# Mutating an antibody against a head decoration protein

The target is a head decoration protein from Comamonas, possibly a single domain of it. The site is mostly loops, with some helix and strand, and the binder is an antibody Fv. All structures and binding effects here come from computation, not experiment.

Target sequence: MADQLYPKGKEKILRAQVNFDNDTIKAVLVSSDYAFAGAHEFLTHLGAAVVGEAVALANKSSVNGAFGADDPLFLALPAGQTAKAMVVYKDTGVAGTSALLGYFDNITGFPAVTNGGDLLVRISTGPYRLFSL

Starting design: VH: EVQLQESGPSLVKPSQTLSLTCSVTGDLVSNRNWSWIRKFPGNKLEYMGYILTSLDTAYHPSLKSRISITRDTSKNQHYLQLSSVTTEDTATYYCANTKLSYWGEGTLVTVSA VL: DIVLTQSPATLSVTPGDSVSLSCRASQSIYSYLHWYQQKSHESPRLLIKYATTRNSGIPSRFSGSGSGTDFTLSINSVETEDFGMYFCQQNADLPVTFGGGTKLEIK

In silico complex, binder last:
Amino acid sequence: MADQLYPKGKEKILRAQVNFDNDTIKAVLVSSDYAFAGAHEFLTHLGAAVVGEAVALANKSSVNGAFGADDPLFLALPAGQTAKAMVVYKDTGVAGTSALLGYFDNITGFPAVTNGGDLLVRISTGPYRLFSL
Amino acid sequence: EVQLQESGPSLVKPSQTLSLTCSVTGDLVSNRNWSWIRKFPGNKLEYMGYILTSLDTAYHPSLKSRISITRDTSKNQHYLQLSSVTTEDTATYYCANTKLSYWGEGTLVTVSA
Amino acid sequence: DIVLTQSPATLSVTPGDSVSLSCRASQSIYSYLHWYQQKSHESPRLLIKYATTRNSGIPSRFSGSGSGTDFTLSINSVETEDFGMYFCQQNADLPVTFGGGTKLEIK
Repeated sequence: MADQLYPKGKEKILRAQVNFDNDTIKAVLVSSDYAFAGAHEFLTHLGAAVVGEAVALANKSSVNGAFGADDPLFLALPAGQTAKAMVVYKDTGVAGTSALLGYFDNITGFPAVTNGGDLLVRISTGPYRLFSL
Repeated sequence: EVQLQESGPSLVKPSQTLSLTCSVTGDLVSNRNWSWIRKFPGNKLEYMGYILTSLDTAYHPSLKSRISITRDTSKNQHYLQLSSVTTEDTATYYCANTKLSYWGEGTLVTVSA
Repeated sequence: DIVLTQSPATLSVTPGDSVSLSCRASQSIYSYLHWYQQKSHESPRLLIKYATTRNSGIPSRFSGSGSGTDFTLSINSVETEDFGMYFCQQNADLPVTFGGGTKLEIK
């Protein structure tokens, strides 16, 4: 499975620095210009590879160690780019303090060429949901 | 639609604590990350800090020893306290979300003897 | 601290002119650069987010370009309501910082 949690994000979860119920958790699409790295910690590490606007995850759940949310809908994505993966992060409103949590490239239809329209990412309804700890 | 309104004293004496309130309508104060910004005479803007939905805070390094941002969910408000003020703290103070897409109207605070 | 240097400090134009305002960052901020308009006695108004994306309700005559360290706000055919102060702002890192502003004034 290519889906991964960021080591620095896991560290913050273990230190109780991320509250999935109360924090704003966002998803954002990234192009092939970004490669996952174990040292990546903050939203600024995505650099210029961000595709479109981030989406706040709604109706979040944390059941039996599995985190889930409603399927994020990415609106009006810029045409002529490619979404390679989805990155999930804690949003503070400042990129350098917004902690990276998960990297997901095992998504049906990814890599997806963007065409100016909307893209829905479906989150598993199975017991592991988006990710499980 | 989210609307923000600052309130508090317009005049504060040096060495006192400046206390401002931001009243939030159109959403719960607990649902968003909030920040305070001030504009000095001469059009210089300074980001003062934020409070997250988790209550974690981060402050401008030059203010860290004097600033406190808090919130009260029962009143749907968040607050700025700045201790030990000097005339250099004279500014228009704004509350905003951390993305700085919603701003209050601003309130001028003068620090004068 | 990331320093944002705006130029020019003042730009005097006639309505209908097209103008460009510059913001330069002291280090790469990627696309974490935002543009605001502030008219006298008003709070700042977000125009452009993430260097190039117009905020909802902002007229199409406003556009942004650039990434990294060099950014531009363009106004095609300035209208009388456009006169005022323009600020760039970065949220790539703490402390969040603003540029010193460009005053757009009538010639």

H: and L: mark the antibody's heavy and light chains, and unprefixed residues belong to the target. Numbering is sequential along each chain. Each round mutates the reference, the best design so far, and its mutations carry forward only if the result becomes the new reference.

## Round 1: H:L52A + L:Y30N

H:Leu52 in CDR-H2 rests against Thr92, and L:Tyr30 in CDR-L1 against Gly47. What happens when both shrink?

Prediction: The pair is predicted to impair binding. L:Asn30 adds a hydrogen bond to the Gly47 backbone, but H:Ala52 loses Thr92, and the L:Lys49 salt bridge to Glu53 disappears. The new bond probably cannot offset these losses.

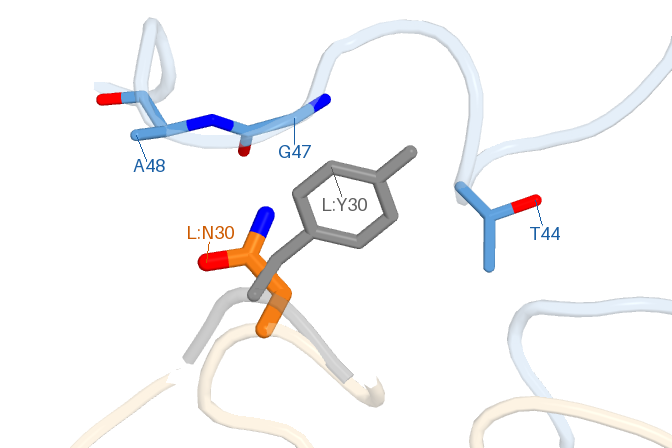
L:Y30N near Thr44, Gly47 and Ala48, with the old side chain gray, the new one orange and target residues blue. In every panel, a dashed line is a polar contact in that particular model; the discussion ignores those that don't recur across predictions.

## Round 2: H:S54D + L:S31R

H:Ser54 hydrogen-bonds to Asp23, while L:Ser31 has no lasting target contact. How do charges fare here?

Prediction: This design is predicted to bind more tightly and becomes the reference. H:Asp54 forms a salt bridge with Lys90, despite sitting near the like-charged Asp23. L:Arg31 reaches Val50 and hydrogen-bonds to the Gly52 backbone. Either could account for the gain.

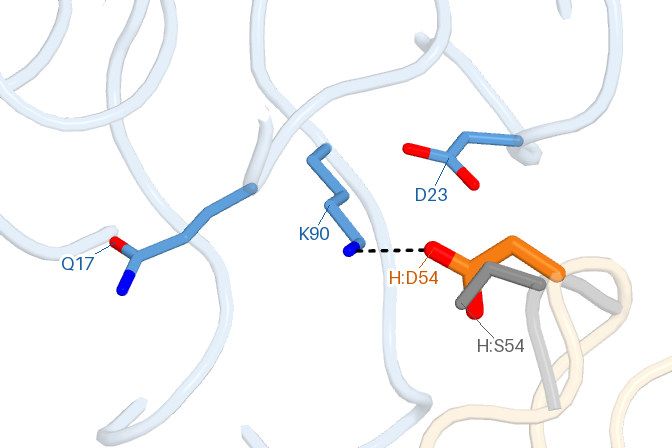
H:S54D with Gln17, Asp23 and Lys90.

## Round 3: H:Y50I + L:A92Y

H:Tyr50 lies against Thr92 and Val94 and hydrogen-bonds to Thr97. L:Ala92 in CDR-L3 makes a backbone hydrogen bond with Gly96. What does trading one tyrosine for another do?

Prediction: The trade is predicted to weaken binding. L:Tyr92 gains contact with Thr44, but H:Ile50 only grazes Thr92, and neighboring hydrogen bonds to Asp91 and Asn22 vanish. Losing the heavy-chain ring is a likely cause.

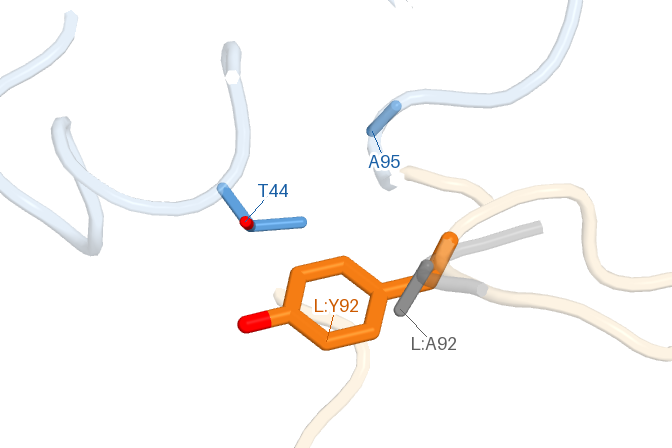
L:A92Y beside Thr44 and Ala95.

## Round 4: L:D93N

L:Asp93 only brushes Val94 and Gly96. Does its charge matter?

Prediction: Binding is predicted to stay about the same, so the reference stands. L:Asn93 brushes the same residues and Thr44, suggesting that this position is peripheral.

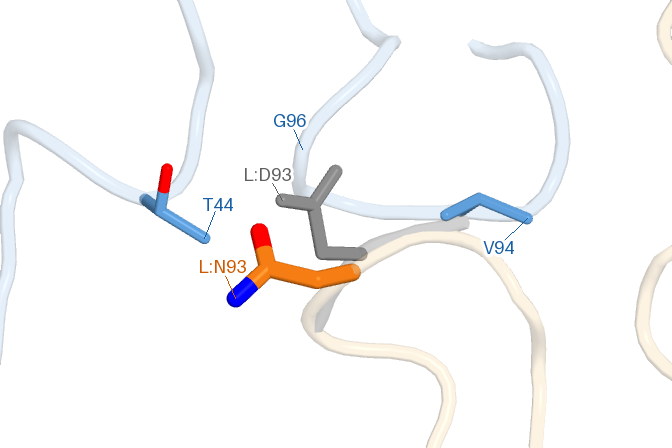
L:D93N near Thr44, Val94 and Gly96.

## Round 5: H:S101E + L:A92D

H:Ser101 in CDR-H3 has no stable target contact, and L:Ala92 holds Gly96 through its backbone. What follows if both turn acidic?

Prediction: The mutations are predicted to improve binding, giving a new reference. L:Asp92 keeps the backbone bond and adds a hydrogen bond to Thr44, while H:Lys99 settles against Gly93. H:Glu101 stays clear of the target, so the aspartate is the likelier contributor, though this round cannot separate them.

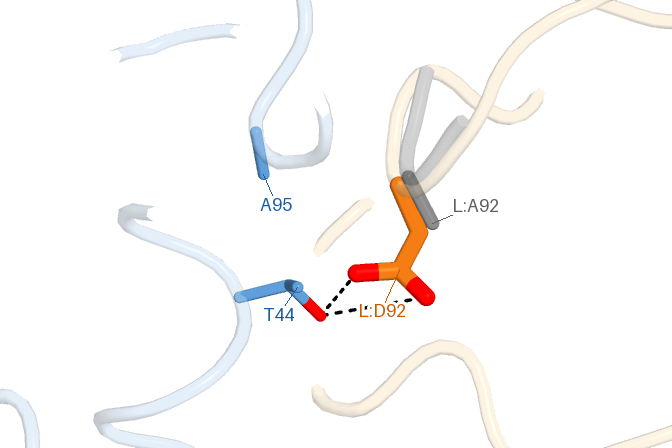
L:A92D beside Thr44 and Ala95.

## Round 6: H:Y50T + L:D92M

H:Tyr50 contacts Thr92, Val94 and Thr97, while L:Asp92 bonds to Thr44 and Gly96. How do threonine and methionine compare?

Prediction: The design is predicted to bind far more weakly. H:Thr50 loses steady contact, L:Met92 touches Thr44 without hydrogen-bonding to it, and nearby heavy-chain bonds shift partners. Weakening both chains' contacts at once may explain the large drop.

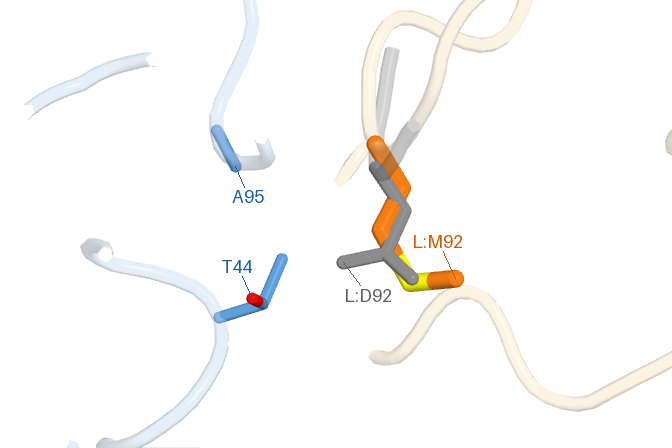
L:D92M next to Thr44 and Ala95.

## Round 7: L:D92V

L:Asp92 hydrogen-bonds to Thr44 and, through its backbone, to Gly96. What does a small hydrophobic replacement do on its own?

Prediction: Valine is predicted to impair binding. It keeps the backbone bond but merely leans on Thr44, and H:Lys99 loses contact with Gly93. This single mutation suggests that Thr44 prefers a hydrogen-bonding partner.

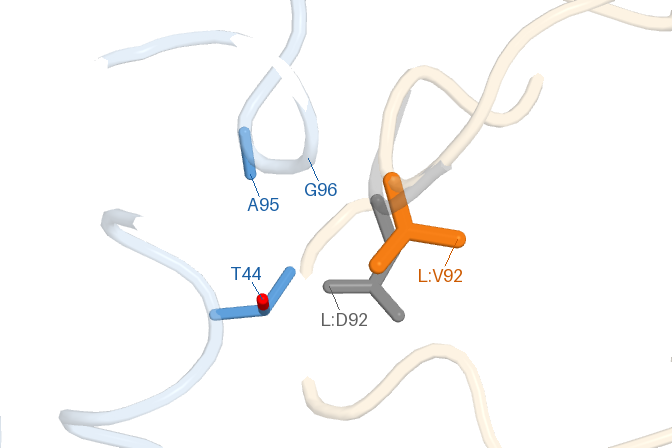
L:D92V with Thr44, Ala95 and Gly96.

## Round 8: H:K99H

H:Lys99 in CDR-H3 forms a salt bridge with Asp91 and touches Gly93, close to the positive Lys26. How does histidine fare between these charges?

Prediction: Histidine is predicted to improve binding, and this design becomes the reference. H:His99 hydrogen-bonds to Lys26 and Asp91 and rests against Asp91 and Gly93. Its largely neutral ring can both donate and accept hydrogen bonds, probably turning repulsion from Lys26 into attraction.

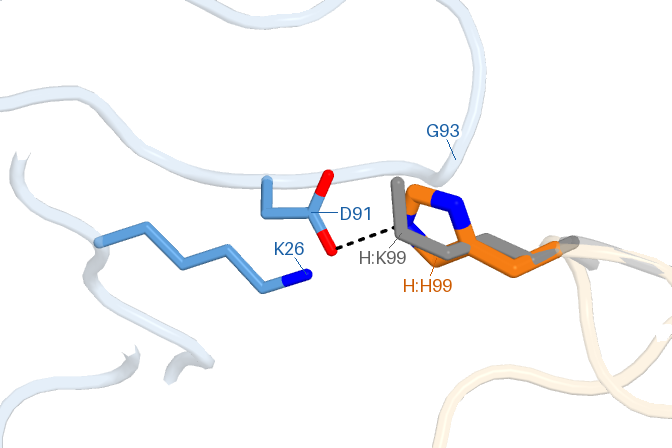
H:K99H among Lys26, Asp91 and Gly93.

## Round 9: H:T98L + L:N91L

H:Thr98 and L:Asn91 hydrogen-bond to the backbones of Thr92 and Gly93, respectively. L:Asn91 also makes a backbone bond with Ala95. What if both become leucine?

Prediction: Binding is predicted to be much weaker. The leucines touch the loop and the Ala95 bond survives, but the side-chain hydrogen bonds go, as does that from H:Asn33 to Asp91. The loop's backbone probably needs polar partners.

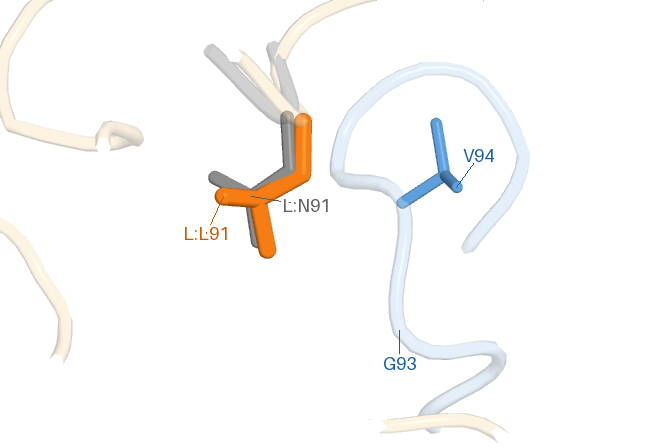
L:N91L beside Gly93 and Val94.

## Round 10: H:H99Y + L:R31K

H:His99 links Lys26 and Asp91, while L:Arg31 contacts Val50 and the Gly52 backbone. What comes of using related side chains?

Prediction: The pair is predicted to impair binding severely. L:Lys31 preserves arginine's contacts, whereas H:Tyr99 bonds to Asp91 but not Lys26. The larger ring may fit poorly, although the lysine could also contribute.

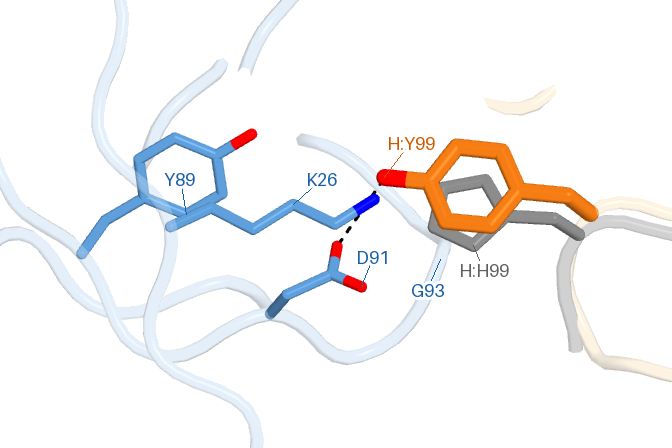
H:H99Y with Lys26, Tyr89, Asp91 and Gly93.

## Round 11: H:H99Y + L:D92V

H:His99 bonds to Lys26 and Asp91, and L:Asp92 to Thr44 and Gly96. How do these substitutions behave together?

Prediction: This design is predicted to bind far more weakly. L:Val92 loses Thr44, yet H:Tyr99 now hydrogen-bonds to Lys26 as well as Asp91. The drop exceeds the earlier one for valine alone, which suggests a cost to tyrosine that its contacts do not explain.

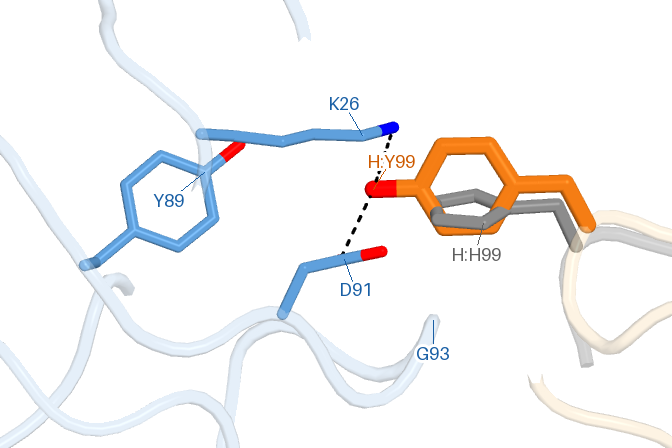
H:H99Y amid Lys26, Tyr89, Asp91 and Gly93.

## Round 12: L:R31Y + L:N91G

L:Arg31 touches Val50 and bonds to the Gly52 backbone, while L:Asn91 bonds to Gly93 and Ala95. What do a ring and a glycine change?

Prediction: They are predicted to impair binding. The Val50 contact and Ala95 backbone bond remain, but the hydrogen bonds to Gly52 and Gly93 are gone. Either loss could be responsible.

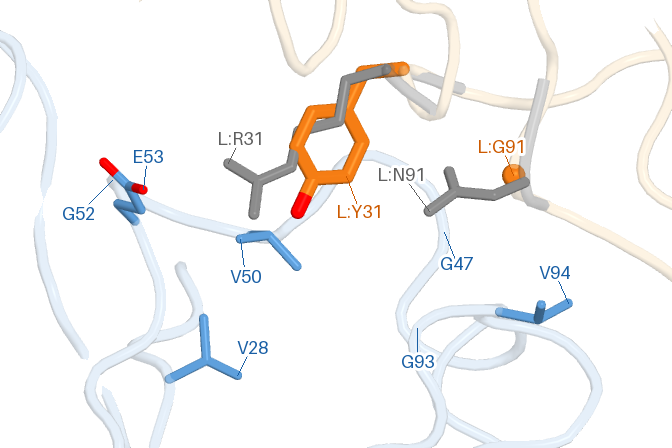
L:N91G + L:R31Y with Val50, Gly52, Gly93 and Val94.

## Round 13: H:Y50W + L:Y30I

H:Tyr50 covers Thr92 and Val94 and bonds to Thr97, while L:Tyr30 now lies against Gly47 and Ala48. How do other bulky residues compare?

Prediction: The result is predicted to bind more weakly. H:Trp50 keeps the packing but lacks the Thr97 bond, and L:Ile30 loses Ala48. Light-chain contacts with Leu43, Thr44 and Gly52 also fade, so the cost may be spread across the interface.

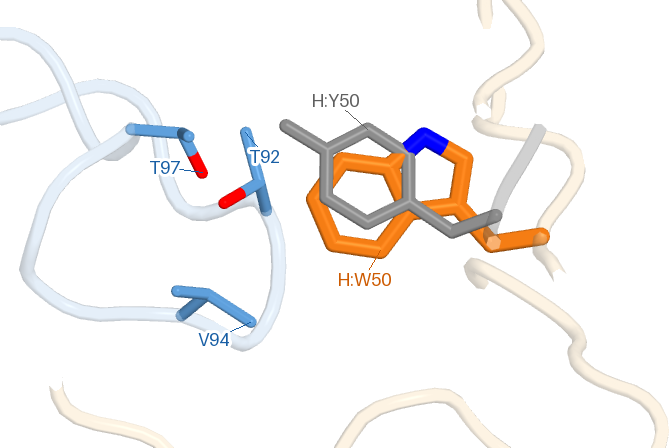
H:Y50W against Thr92, Val94 and Thr97.

## Round 14: H:D54G + L:Y50H

H:Asp54 pairs with Lys90 near Asp23, and L:Tyr50 in CDR-L2 hardly reaches Glu53. What do glycine and histidine do here?

Prediction: Binding is predicted to change little, and the reference stays. H:Gly54 gives up the salt bridge, but H:Asp56 takes it over. L:His50 and L:Thr53 hydrogen-bond to Glu53 as L:Lys49 lets go. These exchanges may cancel out.

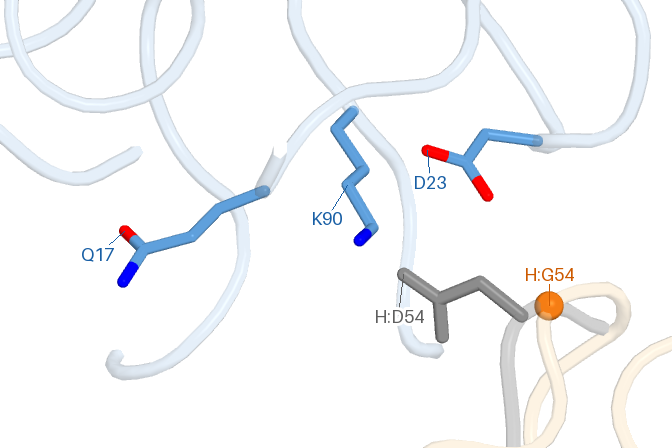
H:D54G near Gln17, Asp23 and Lys90.

## Round 15: L:Y50W

L:Tyr50 only skims Glu53. Does a larger ring make a difference?

Prediction: Tryptophan is predicted to bind about equally well and is not kept. It lies against Glu53, but packing on a charged side chain probably offers little.

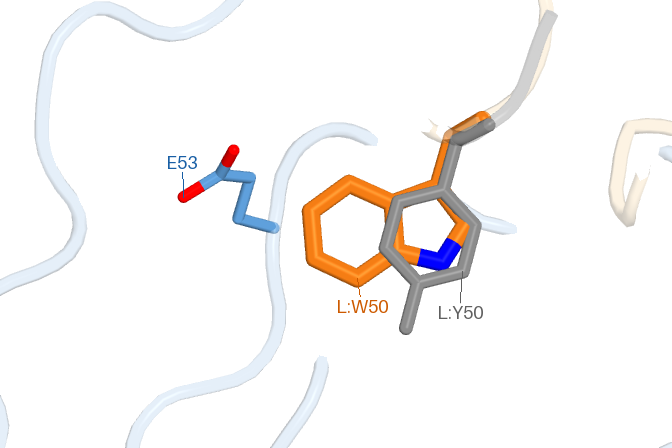
L:Y50W beside Glu53.

## Round 16: H:T53K + L:K49F

H:Thr53 hydrogen-bonds to the Asn22 backbone, and the framework residue L:Lys49 forms a salt bridge with Glu53. What happens when one gains a charge and the other loses it?

Prediction: Binding is predicted to be essentially unchanged, leaving the reference in place. H:Lys53 retains the Asn22 bond, and L:Phe49 rests against Glu53. The salt bridge appears dispensable, at least in this combination.

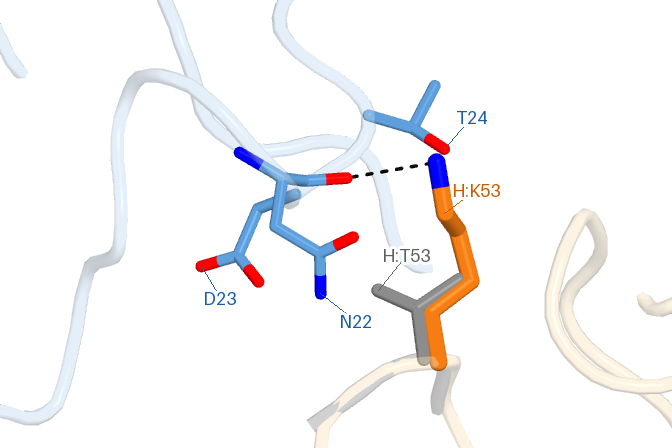
H:T53K with Asn22, Asp23 and Thr24.

## The final design

The best design comes from round 8 and carries H:S54D + H:K99H + H:S101E + L:S31R + L:A92D. It is predicted to bind far more tightly than the start, with a confidently modelled interface.

Final sequence: VH: EVQLQESGPSLVKPSQTLSLTCSVTGDLVSNRNWSWIRKFPGNKLEYMGYILTDLDTAYHPSLKSRISITRDTSKNQHYLQLSSVTTEDTATYYCANTHLEYWGEGTLVTVSA VL: DIVLTQSPATLSVTPGDSVSLSCRASQSIYRYLHWYQQKSHESPRLLIKYATTRNSGIPSRFSGSGSGTDFTLSINSVETEDFGMYFCQQNDDLPVTFGGGTKLEIK

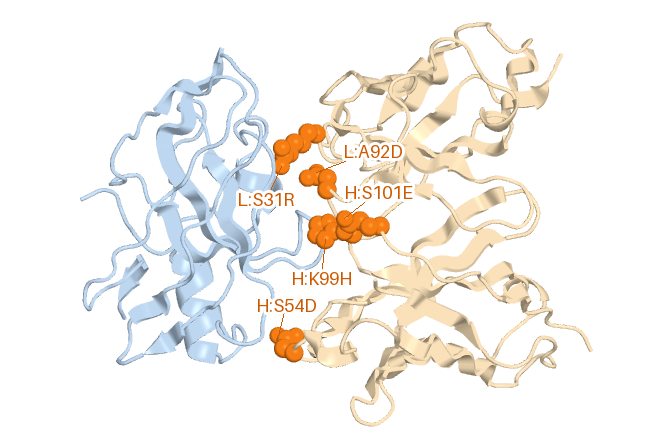
The whole final complex, with the target pale blue, the binder pale orange and the changed side chains as orange spheres.

## What this target wants

The predictions favor a binder built around the loop from Asp91 to Thr97. Its backbone is held by the small polar side chains of H:Asn33, H:Thr98 and L:Asn91, and by the backbone of CDR-L3. H:Tyr50, H:Leu52 and L:Leu94 supply packing, with the tyrosine also bonding to Thr97.

Single mutations give the clearest evidence: histidine over lysine at H:99, between Lys26 and Asp91, and aspartate over valine at L:92, facing Thr44. Paired mutations suggest a long hydrogen-bond donor at L:31, tyrosine at L:30 and an acidic residue near Lys90. L:93 and the positions facing Glu53 appear tolerant.

The predictions argue against replacing H:Tyr50, putting tyrosine at H:99, or giving up hydrogen bonds to the central loop and Thr44 for hydrophobic contact.